Changes to an 85-residue minibinder against a RimJ/RimL family N-acetyltransferase

The target was a RimJ/RimL family protein N-acetyltransferase from Actinomycetes, or possibly one domain of it.

Target sequence: MTADDDGRERDLTSPPGSAAVRLVPLPPAALTALLSGDMAQADAIAGVALPGYFLDSTLRRVWRLHRDRLVVMPDSAPWSVHVAVVECEDIAVGHGGFHGPPDEDGRVEVGYSVAPTHRRRGYAKAIMAELMRRAAEHHAVRLVRATIAPDNAASLRTIAGYGFSRVATHVNAQGRPECIFEAPALAR

Starting binder: MLRLDYENVRITATRSGSTASVTIFDKASGRTYEIVLENIPRHRIKLRYRLADGSDVEVRAEDGELRVAVYDDGQPRRIFARLRR

Predicted starting complex, target first:
């Protein structure tokens, strides 16, 4: 799920962007536990209590895709799905990561979401900041892609300031319109 | 306007200035992919769409040229659609 911040309404009372997150990789065993509905095992493997929405049926394809890739290509772990955990606290607020390693053009695609109960607190911006930092640090990455529904104002606001421009629009596999944005992988 | 009809896929493409519209019709599923590429001279764009028969259609914009290719099982079975600049 690319750029999936369900916070369509802005909460103007949200704290300023003081929230920092660390991204903790989800190994195949944790993804398998999530796909089986075994939250206790998923939590144990991840080392943090995962948000309940990770069992939502809309996330199953995300977990399966990343698990299957990691089984075939374990070295792709830096380019897979991660749990977003608030720094200085062990509170998991969402997920973020890349949809695979850089392609032959040096392109990676980012995806993230924030748990419904944690939205409008700057966590999507914190996840995106960390993802963009990781992309800029890696020598093989030249471009970052984000795919965002045109009515997802929160996600459009989250990518603002990173030099994204719309390169295409299309209709996805579920028949929904999406805008495809790309930015150079630049430090800061 | 370019039009390609190849086995289980039909592709049409039109270009107006720096923008191109590409339609991919998957004959086996009846499904249509509609794509608009923007600012073709400035962008290197690569998009890939999986068809019902397992083939992929790649839509690529590079150096101001639009190209469309069909891949089967990772093997290129090439069809080119080029738009005049």
């Amino acid at each position: 799920m690319t750029a999936d911040d369900d916070g369509r309404e802005r909460d103007l009372t949200s704290p300023p962007g003081s929230a920092a997150v660390r991204l903790v990789p989800l190994p195949p065993a944790a993804l398998t536990a999530l796909l089986s509905g075994d939250m206790a095992q998923a939590d144990a493997i991840a080392g943090v209590a995962l948000p309940g929405y990770f069992l939502d049926s809309t996330l199953r394809r995300v977990w399966r895709l990343h698990r299957d890739r990691l089984v075939v290509m374990p070295d792709s772990a830096p380019w897979s799905v991660h749990v977003a955990v608030v720094e200085c606290e062990d509170i998991a607020v969402g997920h973020g990561g890349f949809h695979g390693p850089p392609d032959e053009d040096g392109r990676v695609e980012v995806g993230y979401s924030v748990a419904p109960t944690h939205r409008r607190r700057g966590y999507a911006k914190a996840i995106m900041a960390e993802l963009m930092r990781r992309a800029a640090e890696h020598h093989a990455v030249r471009l970052v892609r984000a795919t965002i529904a045109p009515d997802n104002a929160a996600s459009l606001r989250t990518i603002a300031g990173y030099g994204f421009s719309r390169v295409a629009t299309h209709v996805n596999a579920q028949g929904r319109p999406e805008c495809i944005f790309e930015a150079p992988a630049l430090a800061r | 306007m370019l039009r390609l009809d190849y086995e289980n896929v039909r592709i049409t493409a039109t270009r107006s200035g720096s923008t191109a519209s590409v339609t991919i019709f998957d004959k086996a599923s009846g499904r249509t992919y509609e794509i608009v590429l923007e600012n073709i001279p400035r962008h290197r764009i690569k998009l890939r769409y999986r068809l019902a028969d397992g083939s992929d259609v790649e839509v690529r914009a590079e150096d101001g040229e639009l190209r469309v290719a069909v891949y089967d099982d990772g093997q290129p079975r090439r069809i080119f659609a080029r738009l005049r600049r």

The site centered on a target strand running from R166 to N172, with A173 just beyond it. Nearby lay I180, the basic R107 and R145, and an acidic loop of D103, E104 and D105. In the starting design, binder strand 4 paired with the target strand through backbone hydrogen bonds, while strand 5 and the loop before it reached V167, H170, I180 and the acidic loop.

All structures and binding outcomes here were computed, and none was measured. Each round changed the incumbent, the best design up to that point, and was judged against it.

1. R31E in strand 4 and I45A in strand 5 were together expected to reduce affinity. Binder R31 had hydrogen-bonded to the backbone of target N172 and A173 and rested against A173, whereas glutamate only grazed A173. Alanine at 45 still met target V167, though with less nonpolar surface to offer. Either change could have been responsible, and the starting design remained the incumbent.

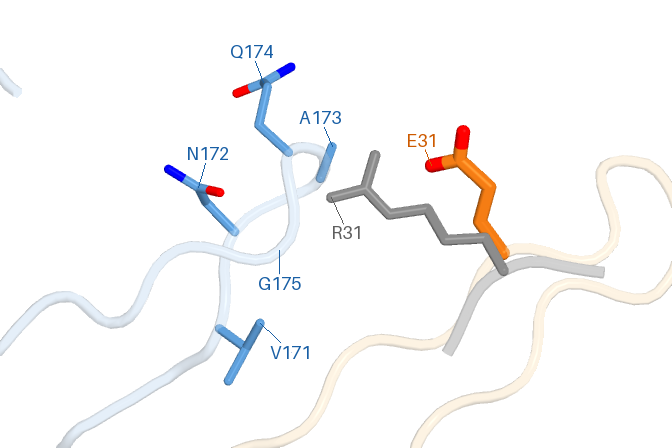
R31E near target V171, N172, A173, Q174 and G175, with the old side chain in gray, the new one in orange and target residues in blue. In every panel, a dashed line is a polar contact in that particular model; some don't hold up in repeat predictions, and the text doesn't count them.

2. With H43N, in the loop between strands 4 and 5, predicted affinity rose. Asparagine lay against target V167 as histidine had. Elsewhere, binder R44 lost its backbone hydrogen bond to target R107, and binder K46 lost its salt bridge to target D103, so the contacts did not explain the gain. The smaller side chain may have suited the loop better. H43N was carried forward.

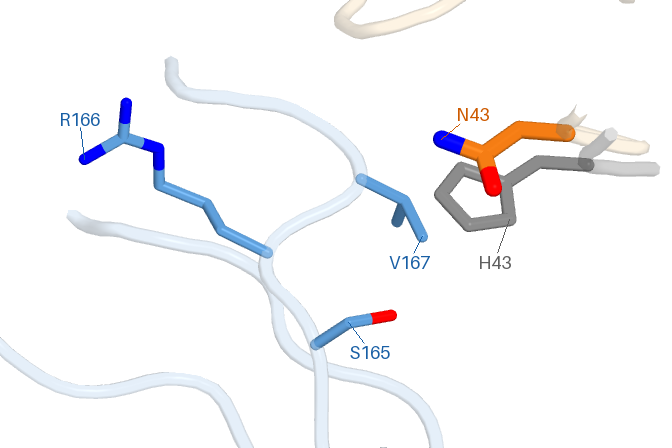
H43N beside target S165, R166 and V167.

3. The design carrying E34L in strand 4 and K46P in strand 5 was predicted to bind far worse. It could not be placed reliably on the target, so its contacts were unknown. Binder K46 had formed salt bridges with target E104 and D105 and a backbone hydrogen bond to R145. Proline has neither a charge nor an amide hydrogen and tends to disrupt strands, which made it the likelier cause, though it was not tested alone. Both changes were dropped.

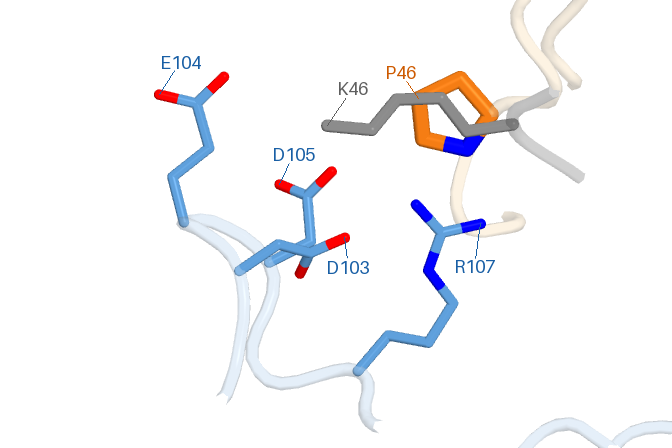
K46P with target D103, E104, D105 and R107.

4. A81G, in strand 8, left predicted affinity about where it was. Neither residue kept any lasting contact with the target. The bonds from binder R44 to target R107 and from binder K46 to target D103 reappeared without evident benefit, suggesting, as in round 2, that they counted for little. The incumbent kept A81.

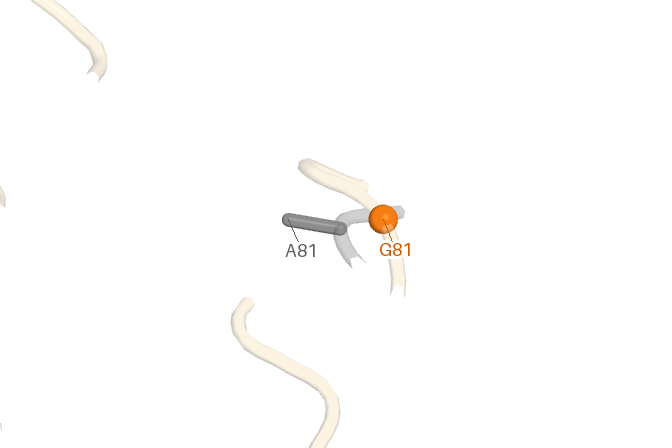
A81G, with no target residue near enough to be drawn.

5. E34L and V36T in strand 4, combined with the loop reversion N43H, underperformed in silico. Binder positions 34 and 36 held their backbone pairing with target V171 and T169, and leucine added side-chain contact with V171. Histidine still touched target V167, but restoring it undid the favorable change of round 2, a plausible source of the loss. The more polar threonine may also have contributed. The incumbent stood.

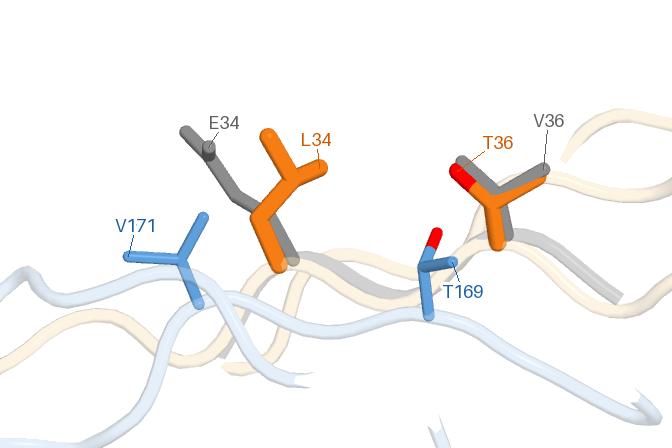
E34L and V36T alongside target T169 and V171.

6. Predicted affinity fell sharply with E34D and I35N, neighbors in strand 4. Aspartate preserved the backbone bond to target V171 and also rested against that residue. Binder I35 had sat against target H170, but asparagine only skimmed T169 and H170. Losing nonpolar cover on the histidine ring probably hurt, and both new residues are poor strand formers, which may have weakened the pairing strand itself. Neither was kept.

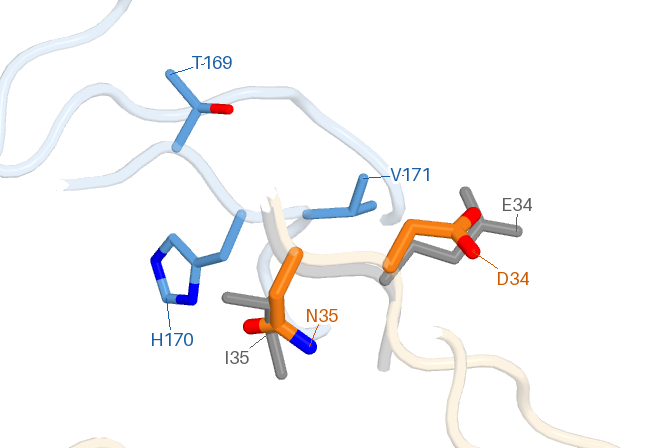
E34D and I35N near target T169, H170 and V171.

7. E34L, joined by K46T and Y49S in strand 5, was predicted to destabilize the complex. Leucine again leaned on target V171. Threonine retained the backbone bond to target R145 but could not replace the lysine's salt bridges to E104 and D105. Serine lost the tyrosine's hydrogen bond and ring contact with target H170, and binder I35 came away from H170 too. The cost could have arisen at the acidic loop, the histidine or both, and the set was discarded.

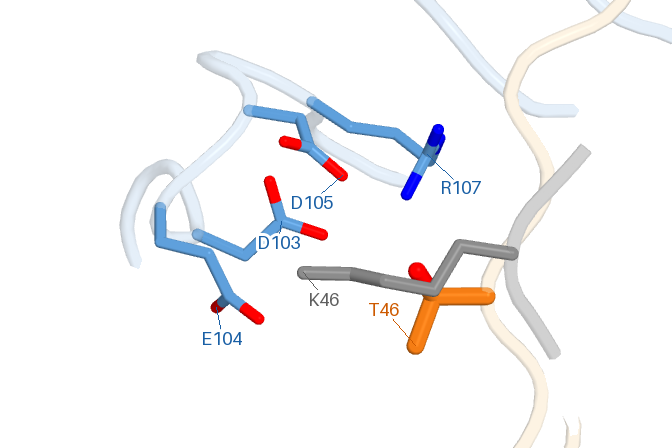
K46T beside target D103, E104, D105 and R107.

8. E34L, this time with P41N in a loop and I79L in strand 8, outperformed the incumbent in silico. Leucine kept the backbone bond to target V171 and added nonpolar contact with it, a reasonable match for valine. Positions 41 and 79 made no sustained contact before or after, while the bonds from binder R44 to target R107 and binder K46 to target D103 returned. No single change could be credited, but the result suggested that the earlier losses with E34L came from its companions. All three changes entered the incumbent.

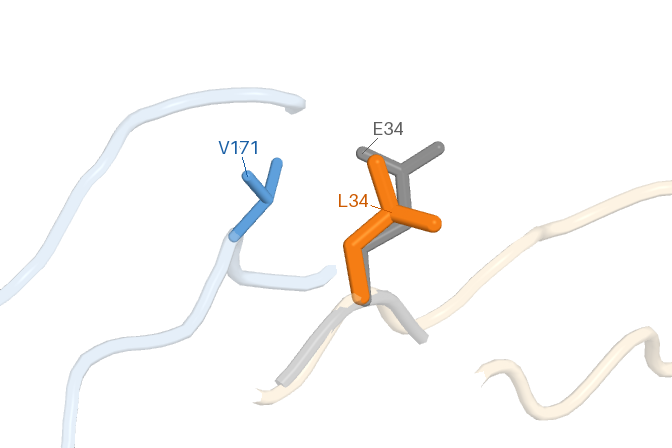
E34L next to target V171.

9. The loop change N43I and the strand 5 change Y49T were expected to reduce affinity greatly. No dependable bound arrangement emerged. In the incumbent, N43 lay on target V167 and Y49 engaged target H170. Threonine probably lacked the reach of tyrosine, and the branched isoleucine may have strained the loop, but their effects could not be separated. N43 and Y49 stayed.

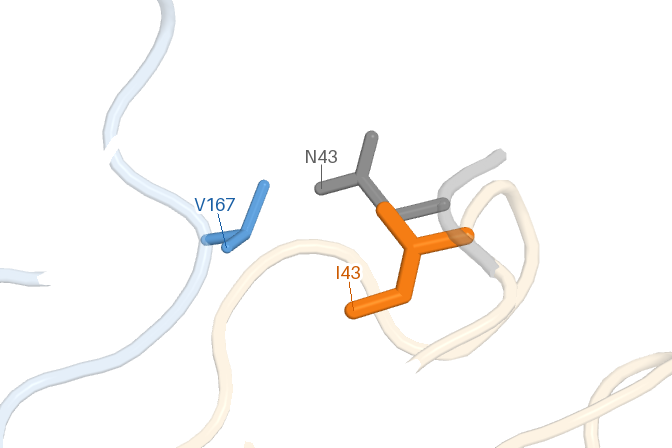
N43I with target V167.

10. With Y6D in strand 1 and R15I in strand 2, the design was predicted to bind better. Neither position consistently touched the target in either form, so the contacts offered no explanation. An effect on the binder's own fold or its lower net positive charge was conceivable. Both changes were carried forward.

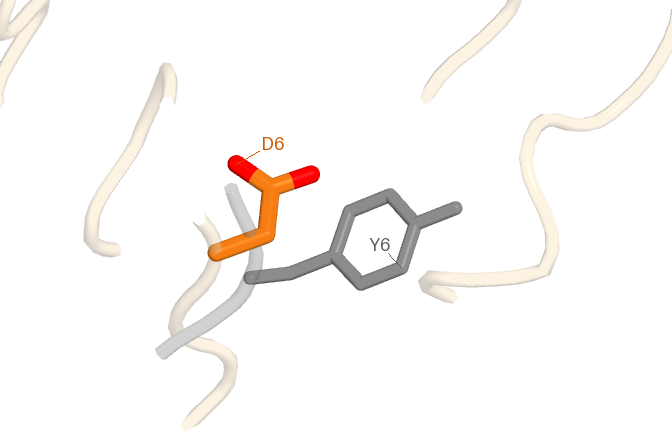
Y6D, with no target residue within drawing distance.

11. The conservative pair Y33F in strand 4 and L47V in strand 5 underperformed in silico. Binder Y33 had rested on target A173, whereas phenylalanine only brushed V171 and A173. Binder L47 had fitted against target I180, which the shorter valine scarcely reached. Each change trimmed a side chain and loosened a contact, suggesting that reach mattered at one or both positions. The incumbent was retained.

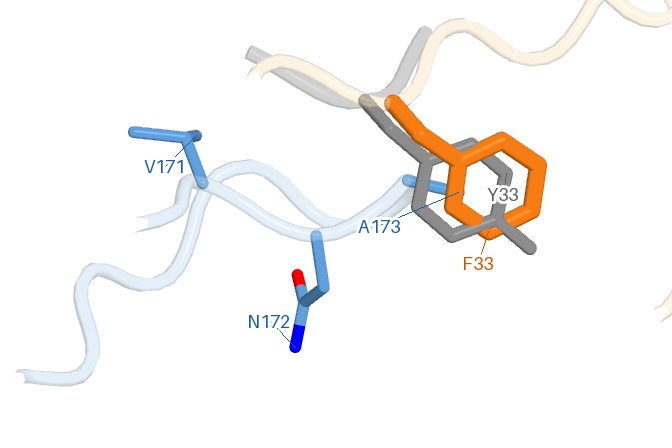
Y33F near target V171, N172 and A173.

12. Predicted affinity fell when L37V and E38L were made in strand 4. Position 37 stayed at the fringe of target V167 and A168. Leucine at 38 maintained the backbone pairing with target V167 and lay against R166 and V167, but the glutamate's salt bridge to R166 was gone. Nonpolar contact seemed a poor substitute for that charge pair, although an effect of L37V within the binder could not be excluded. Neither change was adopted.

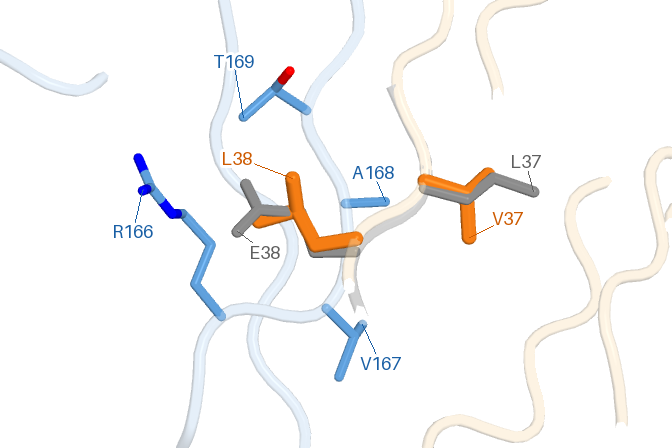
E38L and L37V alongside target R166, V167, A168 and T169.

13. L37I in strand 4, R44Y in the loop and Y49Q in strand 5 were predicted to destabilize the complex severely. Position 37 remained marginal. Tyrosine at 44 traded the backbone bond to target R107 for a hydrogen bond and close contact with D105, removing a positive charge near the acidic loop, and binder N43 left target V167. Glutamine at 49 still hydrogen-bonded to target H170 but no longer lay against it. A shifted loop, the missing aromatic ring at 49 or both may have accounted for the drop. The incumbent was unchanged.

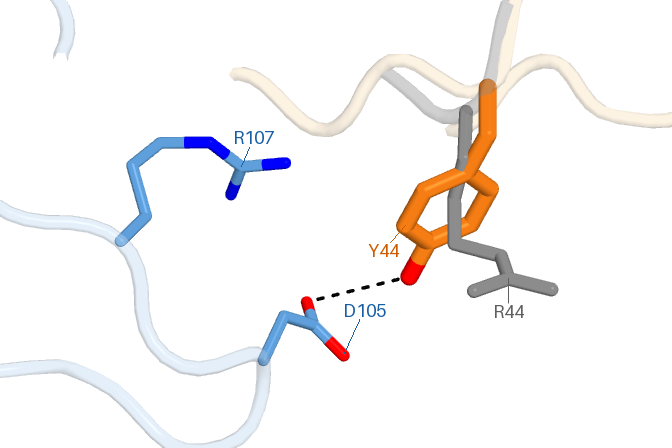
R44Y with target D105 and R107.

14. L34S in strand 4 and I45Y in strand 5 gave a design predicted to bind much worse. Its placement on the target was too uncertain to read contacts from. Serine would offer target V171 little of the leucine's nonpolar surface, and tyrosine may have been too bulky where binder I45 met target V167. Both changes were set aside.

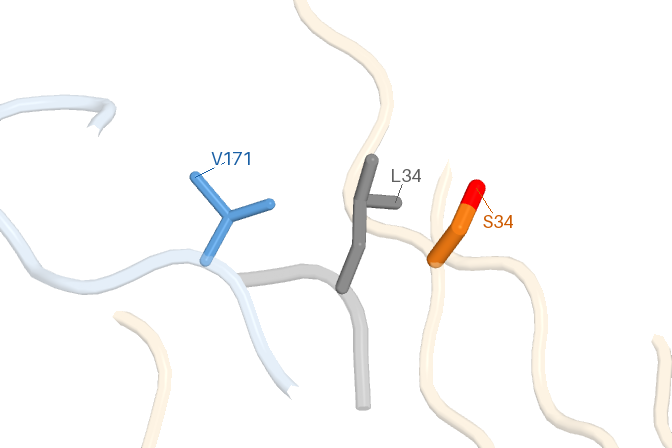
L34S beside target V171.

15. L34H in strand 4, Y49F in strand 5 and G64D in a loop were together expected to reduce affinity. Histidine preserved the backbone bond to target V171 but lost the side-chain contact. Phenylalanine stayed against target H170 but, lacking a hydroxyl, gave up the hydrogen bond. Position 64 had no persistent target contact in either form. Either lost interaction could have mattered, as could the loss of a flexible loop glycine. None of the changes was kept.

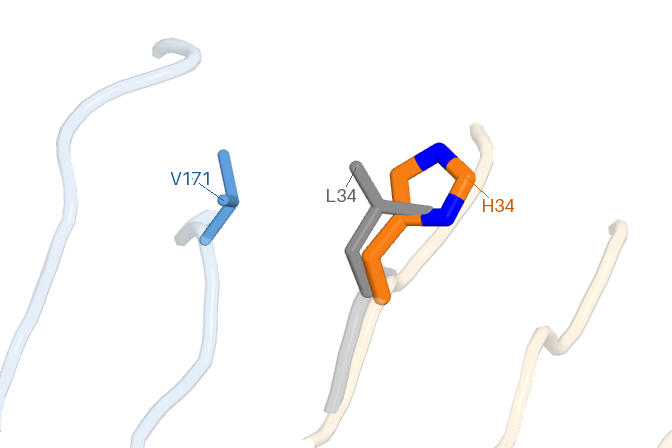
L34H next to target V171.

The best design overall was the incumbent from round 10, carrying Y6D, R15I, E34L, P41N, H43N and I79L. It was predicted to bind far better than the starting design, and its interface was modelled with confidence.

Final binder: MLRLDDENVRITATISGSTASVTIFDKASGRTYLIVLENINRNRIKLRYRLADGSDVEVRAEDGELRVAVYDDGQPRRLFARLRR

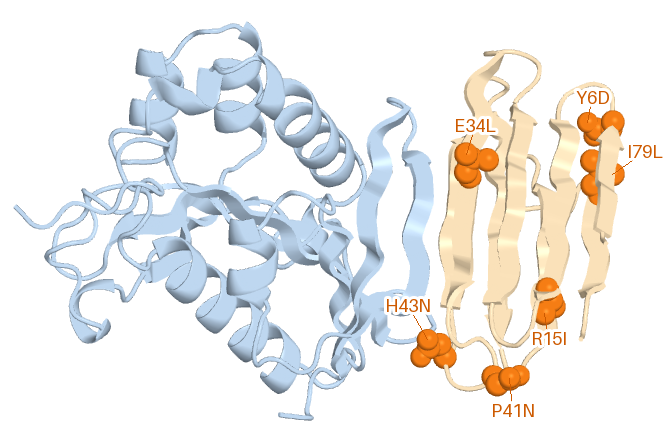
The whole final complex, with the target in pale blue, the binder in pale orange and side chains that differ from the start as orange spheres.

Against this target, the predictions favor a binder strand whose backbone at positions 34, 36 and 38 pairs with target V171, T169 and V167. Several weaker-ranked designs kept that pairing, so the side chains appear to matter as well. The favored strand has tyrosine at 33 for target A173, leucine at 34 for V171, isoleucine at 35 for H170, valine at 36 and glutamate at 38 for R166. Beyond it, the predictions favor asparagine at 43 and isoleucine at 45 against target V167, lysine at 46 facing the acidic loop, leucine at 47 reaching I180, and tyrosine at 49 offering both ring and hydroxyl to H170. Of these preferences, only asparagine over histidine at 43 was isolated, and the rest are inferred from combined changes.

The predictions argue against proline or other poor strand formers in binder strands 4 and 5, removal of the charges at 38, 44 or 46, a much smaller or larger residue at 45, and trimmed side chains at 33, 47 or 49.